The target was a haloacid dehalogenase superfamily enzyme of subfamily IA.

Target sequence: MRYDALVFDNDGVLTTPTELTVLERAMATAFERVGVAEPPAAHVETLIGPTVDGLQSVARTHQVDPHDLWAAREEAAIDAQLEAIRAGEKRLYDDVSTITDLSVPRAIVSNNQHETIGNIVEHFELDGFDPWIGREPTLEGIRRKKPRPYYIEQAVEALDASNPLYVGDSHKDITAAHAAGIDAAFVRRPHREGYQLETDPTHELSSLDRLASLVSSE

Starting binder sequence: KLEYLTRKQLKEEAERFFEENSDDDDLLEQFLEVLDSEVSSDDDINIDFAQLRKIIRKLLEKVDDEDEELVEEFKQAVKKKYKFYVSD

In silico complex, binder last:
């Protein structure tokens, strides 16, 4: 038997990733909302690619509550990404149409915010992906994100799948899937030209249309 | 802005930037050591923002305190010239 369910990353797999400048402006807004007018570029960058320790250090430096800073960060990033989606700056990949006709169940698991994934599903009419899971908007969400298997395990459980395949575009995806005990496919998008994988995926794909041969023969 | 940063382009940017802004050849050599340790020698490898941040962080661990501002200026110059995307 081939795979009986598919679990997809979003950024770099279903939609194009978000431009850095979009998130930099969102971080400036987040800092302003908590009373920090001119944060260092490095602190902006820390909020874009956070660890809990990094967030706590930035918050301590600016004498703000890290939970307040993170909440402001999440709200600003959700709003900015929705604007980018509505403006056509963050787009669905053309080959997503090839997977909506497959007979196996499909889910989304992304390190992007849960609300952003909900906005993407609504805007691009991806109702056939169930469940769709993004990162919780809390400090615990930062701890749980890929390469940890936590959110993938939740999706697999919800799908009640015997042999799911995770589809991602980074080594974090491969690591998280293997930690969850499932196979991983790597989709080599243009932004991943020459990208080095630290672990070997079960499959490497140039396009999502290749998934049909991995599931549909059953 | 240029669409993607490659390993070759990052190396060339570092050569230009550190040779123009530092009298100390050690800084460029330290950068190249980090680049070689973090990224394979394939000139066409795309370097995403997370990789750039990691390279810069490791360089900052090597350099003297007085060079830290110049290293940060280099990162910002690269960010200004090339497009980056964030993919979780």
């Amino acid at each position: 038997m081939r795979y009986d369910a598919l679990v997809f990353d979003n950024d770099g797999v279903l939609t194009t990733p978000t431009e850095l400048t979009v998130l930099e402006r969102a971080m400036a807004t987040a800092f302003e909302r908590v009373g920090v007018a001119e944060p260092p570029a490095a602190h902006v960058e820390t909020l874009i690619g956070p660890t809990v320790d990094g967030l706590q250090s930035v918050a301590r430096t600016h004498q703000v509550d890290p939970h307040d800073l993170w909440a402001a960060r999440e709200e600003a990033a959700i709003d900015a990404q929705l604007e980018a989606i509505r403006a056509g700056e963050k787009r669905l990949y053309d080959d997503v149409s090839t997977i909506t006709d497959l007979s196996v169940p499909r889910a989304i698991v992304s390190n992007n915010q849960h609300e952003t994934i909900g906005n993407i599903v609504e805007h691009f009419e991806l109702d056939g992906f169930d469940p769709w899971i993004g990162r919780e908007p809390t400090l615990e969400g930062i701890r749980r994100k890929k390469p940890r298997p936590y959110y993938i395990e939740q999706a697999v459980e919800a799908l009640d799948a015997s042999n799911p395949l995770y589809v991602g575009d980074s080594h974090k995806d491969i690591t998280a899937a293997h930690a969850a005990g499932i196979d991983a496919a790597f989709v080599r998008r243009p932004h991943r030209e020459g990208y080095q994988l630290e672990t070997d995926p079960t499959h490497e794909l140039s396009s999502l249309d290749r998934l049909a041969s991995l599931v549909s023969s059953e | 802005k240029l669409e993607y940063l490659t390993r070759k382009q990052l190396k060339e940017e570092a050569e230009r930037f550190f040779e123009e802004n530092s009298d100390d050849d050690d800084l460029l050599e330290q950068f190249l050591e980090v680049l070689d340790s973090e990224v394979s020698s394939d000139d066409d490898i795309n370097i995403d923002f997370a990789q750039l941040r990691k390279i810069i962080r490791k360089l900052l661990e090597k350099v003297d305190d007085e060079d830290e501002e110049l290293v940060e200026e280099f990162k910002q110059a690269v960010k200004k010239k090339y497009k980056f995307y964030v993919s979780d």

Every structure and binding effect described here was predicted by computation, and none was measured in a laboratory.

## Candidate 1: Tyr4 and Lys83

Consider Tyr4→Glu together with Lys83→Ser in the binder. Relative to the starting design, our first working design, predicted affinity was lowered. Tyr4 had rested against the target's Pro190 and His191, and Lys83 had formed a salt bridge with its Glu19. Neither replacement kept a lasting contact, so either loop substitution could have been responsible.

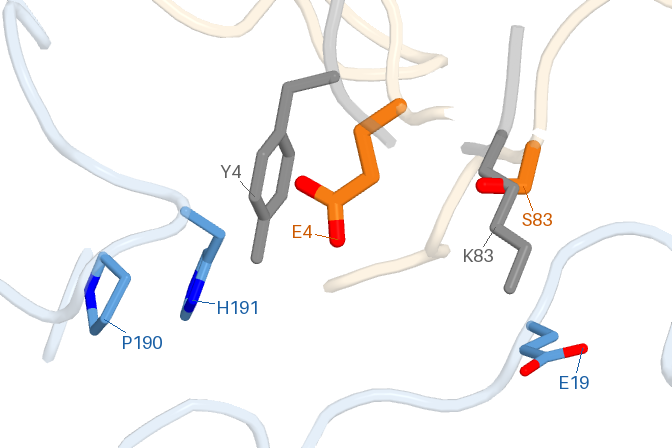
Tyr4→Glu and Lys83→Ser are shown with target Glu19, Pro190 and His191, with old side chains gray, new ones orange and target residues blue. Each close-up shows one of several predicted models, with close polar atoms joined by dashes; the discussion ignores those that don't recur across predictions.

## Candidate 2: Phe49

For Phe49→Met, predicted binding was much lower. From the binder's third helix, phenylalanine had lain against both Leu20 and Glu45 of the target. Methionine reached only Leu20, and elsewhere the binder's Asp88 lost a backbone hydrogen bond to target Asn111. A flexible chain probably filled this space less well than a broad, rigid ring.

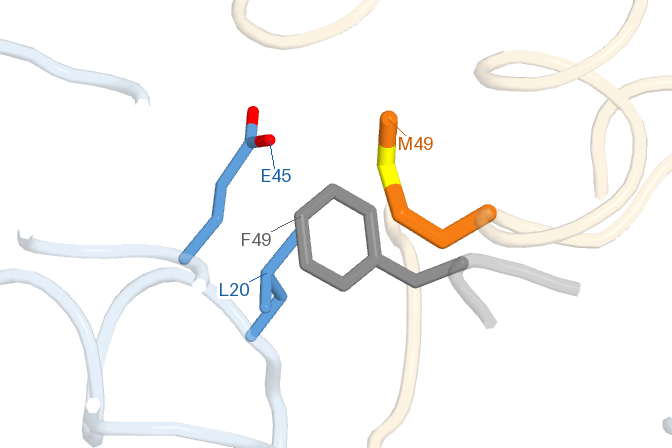
Phe49→Met is shown with target Leu20 and Glu45.

## Candidate 3: Lys75

Lys75→Gln was a large loss for modelled binding. This lysine, in the binder's fourth helix, had leaned on target Glu45 and formed a salt bridge with it. Glutamine offered only a neutral hydrogen bond, which suggested that the positive charge mattered beside this acidic residue.

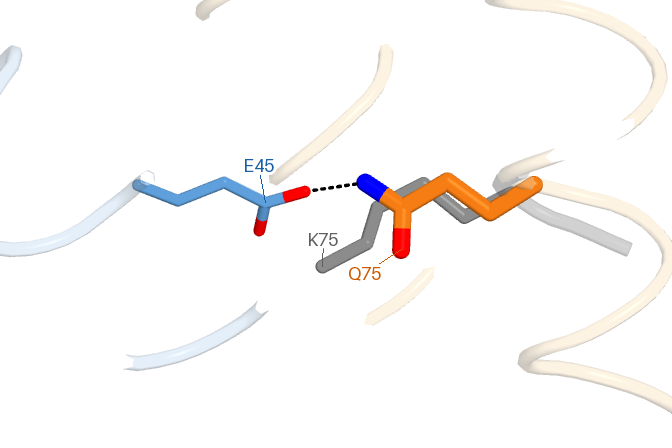
Lys75→Gln is shown with target Glu45.

## Candidate 4: Lys79 and Lys83

Owing to Lys79→Tyr and Lys83→Thr, the predicted complex weakened sharply. Lys79, also in the fourth helix, had paired with the target's Glu24 and Glu45, and Lys83 with Glu19. Tyrosine now lay against Leu20 and Glu45, and threonine against Glu19, but the salt bridges were gone. Touching this acidic surface was apparently a poor substitute for complementing its charge, though the two effects could not be separated.

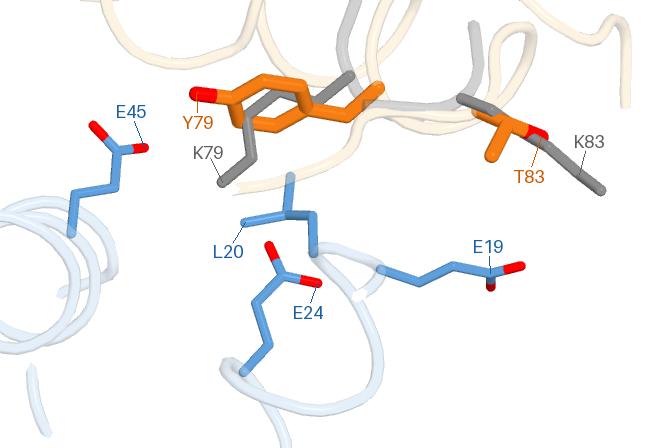
Lys79→Tyr and Lys83→Thr are shown with target Glu19, Leu20, Glu24 and Glu45.

## Candidate 5: Asp88

The Asp88→Thr variant had lower computed affinity than the working design. At the binder's C-terminus, aspartate had touched target Asn111 and hydrogen-bonded to it through the backbone. Threonine kept those interactions and added a hydrogen bond to target Asp11, so the contacts did not explain the decline.

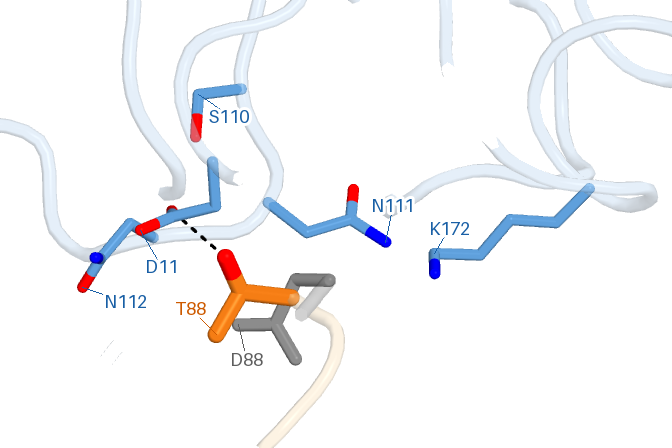
Asp88→Thr is shown with target Asp11, Ser110, Asn111, Asn112 and Lys172.

## Candidate 6: Lys1 and Lys79

Introducing Lys1→Tyr and Lys79→Arg greatly decreased predicted affinity. Lys1 had only grazed target Thr21, and tyrosine found no regular partner. Arg79 preserved the salt bridge to target Glu24 but lost the one to Glu45. That loss was a plausible cause, although the other substitution and shifts around binder Tyr4 and Tyr85 may have contributed.

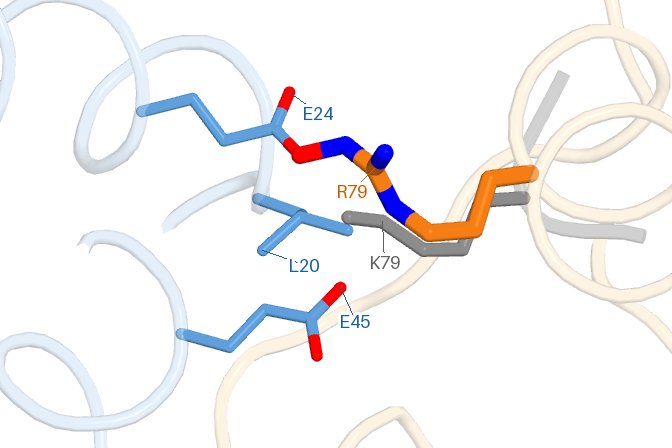
Lys79→Arg is shown with target Leu20, Glu24 and Glu45.

## Candidate 7: Ser40

Consider Ser40→Glu. Predicted affinity stayed about level with the working design. This loop serine had brushed target Gln196, and the longer glutamate settled against it. The fuller contact brought no evident benefit, and serine was retained.

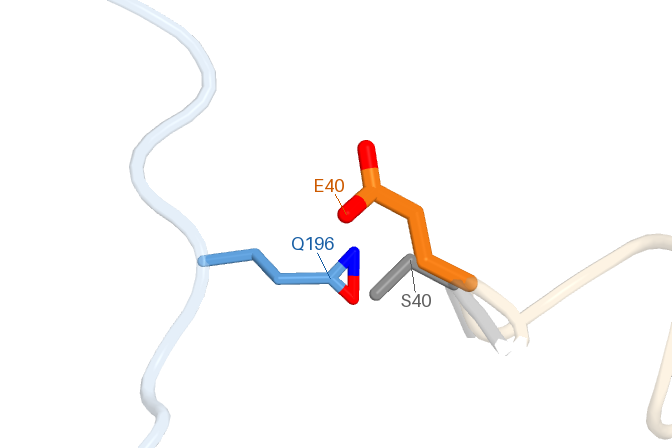
Ser40→Glu is shown with target Gln196.

## Candidate 8: Glu72

For Glu72→Ser, modelled binding was lower. Glu72, in the fourth helix, had sat near target Glu45, an apparently repulsive pairing. Serine removed that pairing and made no persistent contact, while binder Arg53 gained a salt bridge to Glu45. Both changes looked helpful, leaving the result unexplained. Glutamate might have supported the binder's own helix, which serine tends to favor less.

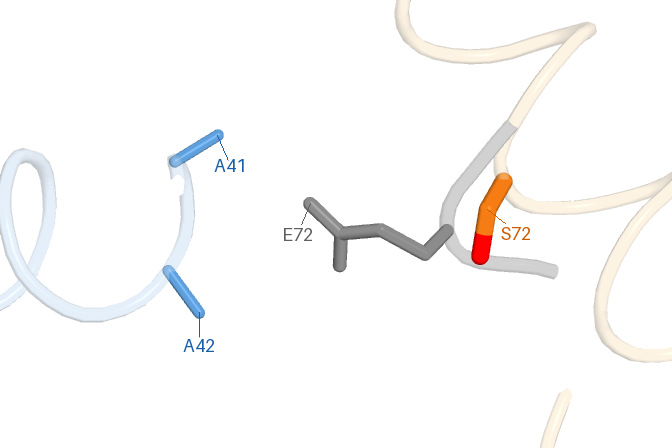
Glu72→Ser is shown with target Ala41 and Ala42.

## Candidate 9: Tyr4

Tyr4→His was roughly neutral for predicted binding and was not adopted. Where tyrosine had covered target Pro190 and His191, histidine just skimmed Pro190. Those ring contacts therefore seemed dispensable, hinting that the first candidate had suffered from the new glutamate or from losing Lys83.

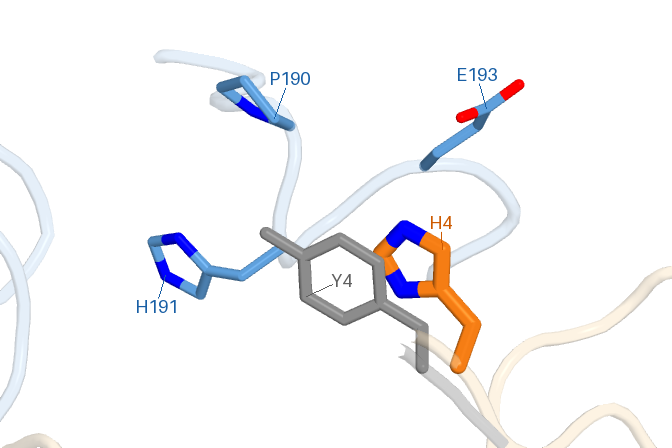
Tyr4→His is shown with target Pro190, His191 and Glu193.

## Candidate 10: Asp88

Owing to Asp88→Phe, the predicted complex strengthened. Aspartate had engaged only target Asn111. Phenylalanine nestled against Leu23, Asn111 and Asn112, and its backbone hydrogen bond went to Lys172 instead. Since threonine had also removed the negative charge without helping, the gain probably came from the large ring filling space and reaching the nonpolar Leu23. This became the working design.

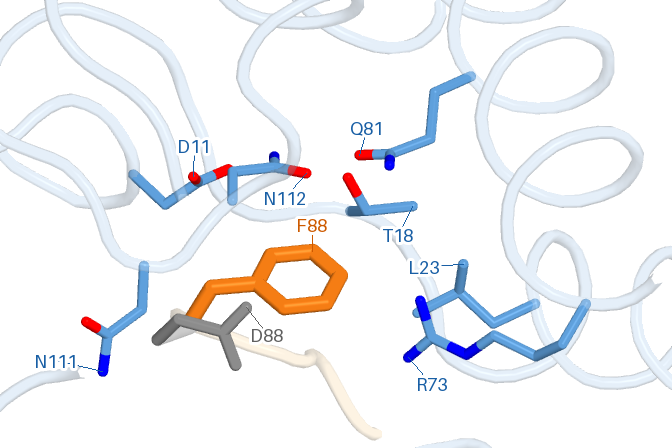
Asp88→Phe is shown with target Asp11, Thr18, Leu23, Arg73, Gln81, Asn111 and Asn112.

## Candidate 11: Asp42 and Lys75

The variant with Asp42→Asn and Lys75→Met had lower computed affinity than the new working design. Binder loop position 42 had no sustained target contact in either form. Met75 gave up the salt bridge and scarcely reached target Glu45, and binder Gln76 lost its hydrogen bond to the same residue. As with glutamine earlier, the missing charge at position 75 was the likely explanation.

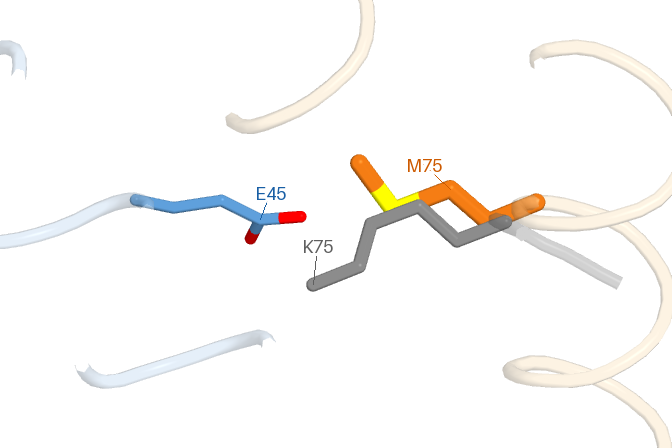
Lys75→Met is shown with target Glu45.

## Candidate 12: Asn46 and Ala50

Introducing Asn46→Leu and Ala50→Glu increased predicted affinity. In the working design, the loop residue Asn46 had touched target Glu193 and hydrogen-bonded to its backbone. Leucine held Glu193 through a backbone-to-backbone hydrogen bond and extended its nonpolar surface to His191. Position 50, in the third helix, had no stable target contact before or after. Leucine offered the more visible explanation, but it was not tested alone, and both substitutions were carried forward.

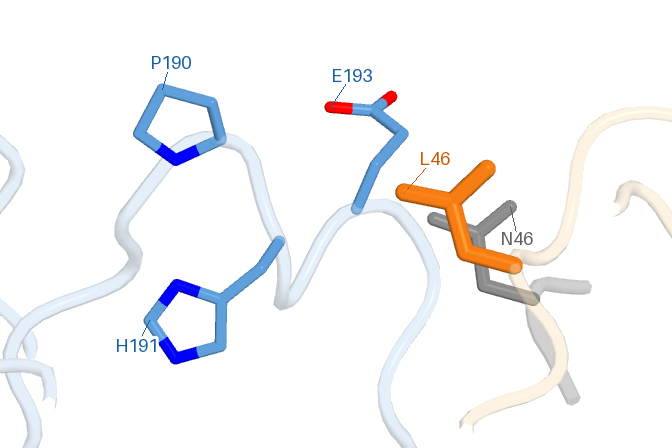
Asn46→Leu is shown with target Pro190, His191 and Glu193.

## Candidate 13: Phe49 and Ser87

Consider Phe49→His with Ser87→Glu. Relative to the working design, predicted affinity fell. Histidine kept phenylalanine's contacts with target Leu20 and Glu45, though with a more polar ring. Ser87, in the binder's tail, had hydrogen-bonded to target Asp11, Asp169 and Lys172. Glutamate traded that network for a salt bridge with Arg192. A small hydroxyl plausibly suited the neighboring aspartates better than another acid, but histidine may have shared the blame.

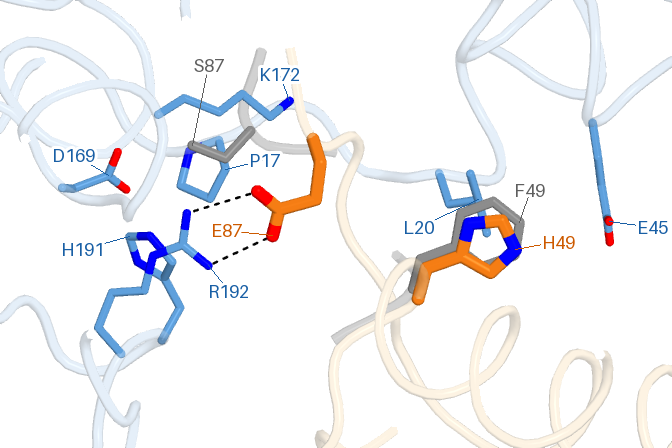
Ser87→Glu and Phe49→His are shown with target Pro17, Leu20, Glu45, Asp169, Lys172, His191 and Arg192.

## Candidate 14: Lys83 and Tyr85

For Lys83→Arg with Tyr85→Val, predicted binding was higher. By this stage Lys83 made only glancing contact with target Glu19, and arginine restored the salt bridge. Valine kept tyrosine's contacts with Pro17, Thr18 and Glu19 and added His191. Its branched side chain may have suited a stretch of tail whose neighboring residues paired with the target's backbone. Either substitution could have helped, and both entered the working design.

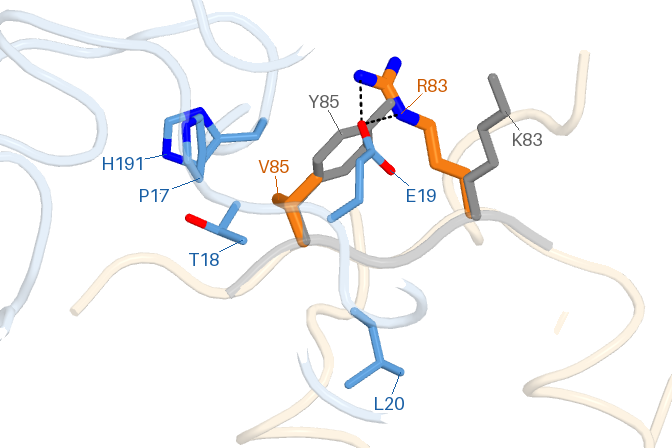
Tyr85→Val and Lys83→Arg are shown with target Pro17, Thr18, Glu19, Leu20 and His191.

## Candidate 15: Arg53 and Phe84

Arg53→Tyr with Phe84→Ile was a large loss for modelled binding. In the third helix, tyrosine lay against target Glu45 as arginine had. In the tail, isoleucine kept both the side-chain contact and the backbone hydrogen bond with target Leu20. These similar contacts did not account for the drop. Losing a positive charge near Glu45, or an aromatic ring over Leu20, might have mattered.

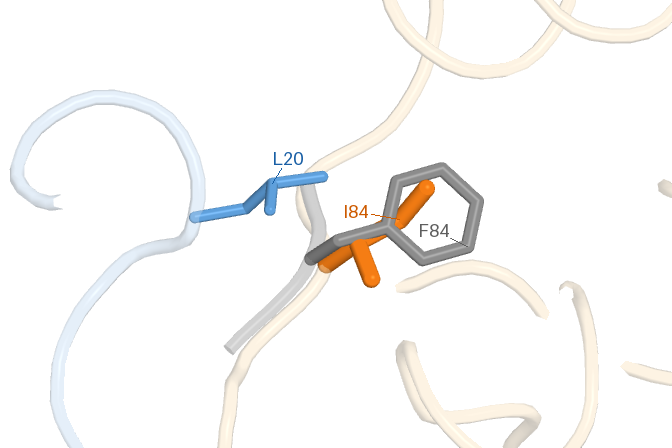
Phe84→Ile is shown with target Leu20.

## The final design

The best design overall was candidate 14, which carried Asn46→Leu, Ala50→Glu, Lys83→Arg, Tyr85→Val and Asp88→Phe. It was predicted to bind far better than the starting design, with a confidently modelled interface.

Final binder sequence: KLEYLTRKQLKEEAERFFEENSDDDDLLEQFLEVLDSEVSSDDDILIDFEQLRKIIRKLLEKVDDEDEELVEEFKQAVKKKYRFVVSF

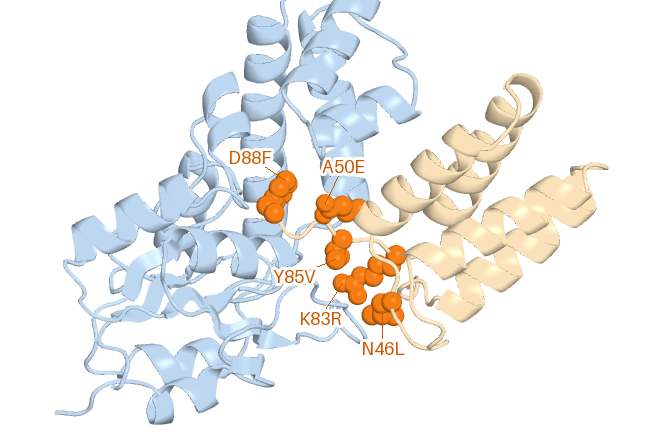
The final complex is shown with the target pale blue, the binder pale orange and the side chains that differ from the start as orange spheres.

## What this target wants

The predictions favored positive charge facing the target's Glu19, Glu24 and Glu45, supplied by binder Lys75, Lys79 and Arg83, with Arg53 nearby. They also favored aromatic Phe49 and Phe84 against target Leu20. The binder's tail paired its backbone with target Thr18 and Leu20, and did best with compact Val85, a small hydroxyl at Ser87 and a large ring at Phe88. Leu46 accompanied a gain beside target His191 and Glu193. Of these preferences, only Phe49, Lys75 and Phe88 were supported by single substitutions.

The predictions argued against neutralizing the basic residues, assuming arginine could stand in for Lys79, or replacing Glu72 with serine merely to remove an apparent repulsion. Extra contacts alone, as with Glu40 and Thr88, were not enough to improve predicted binding.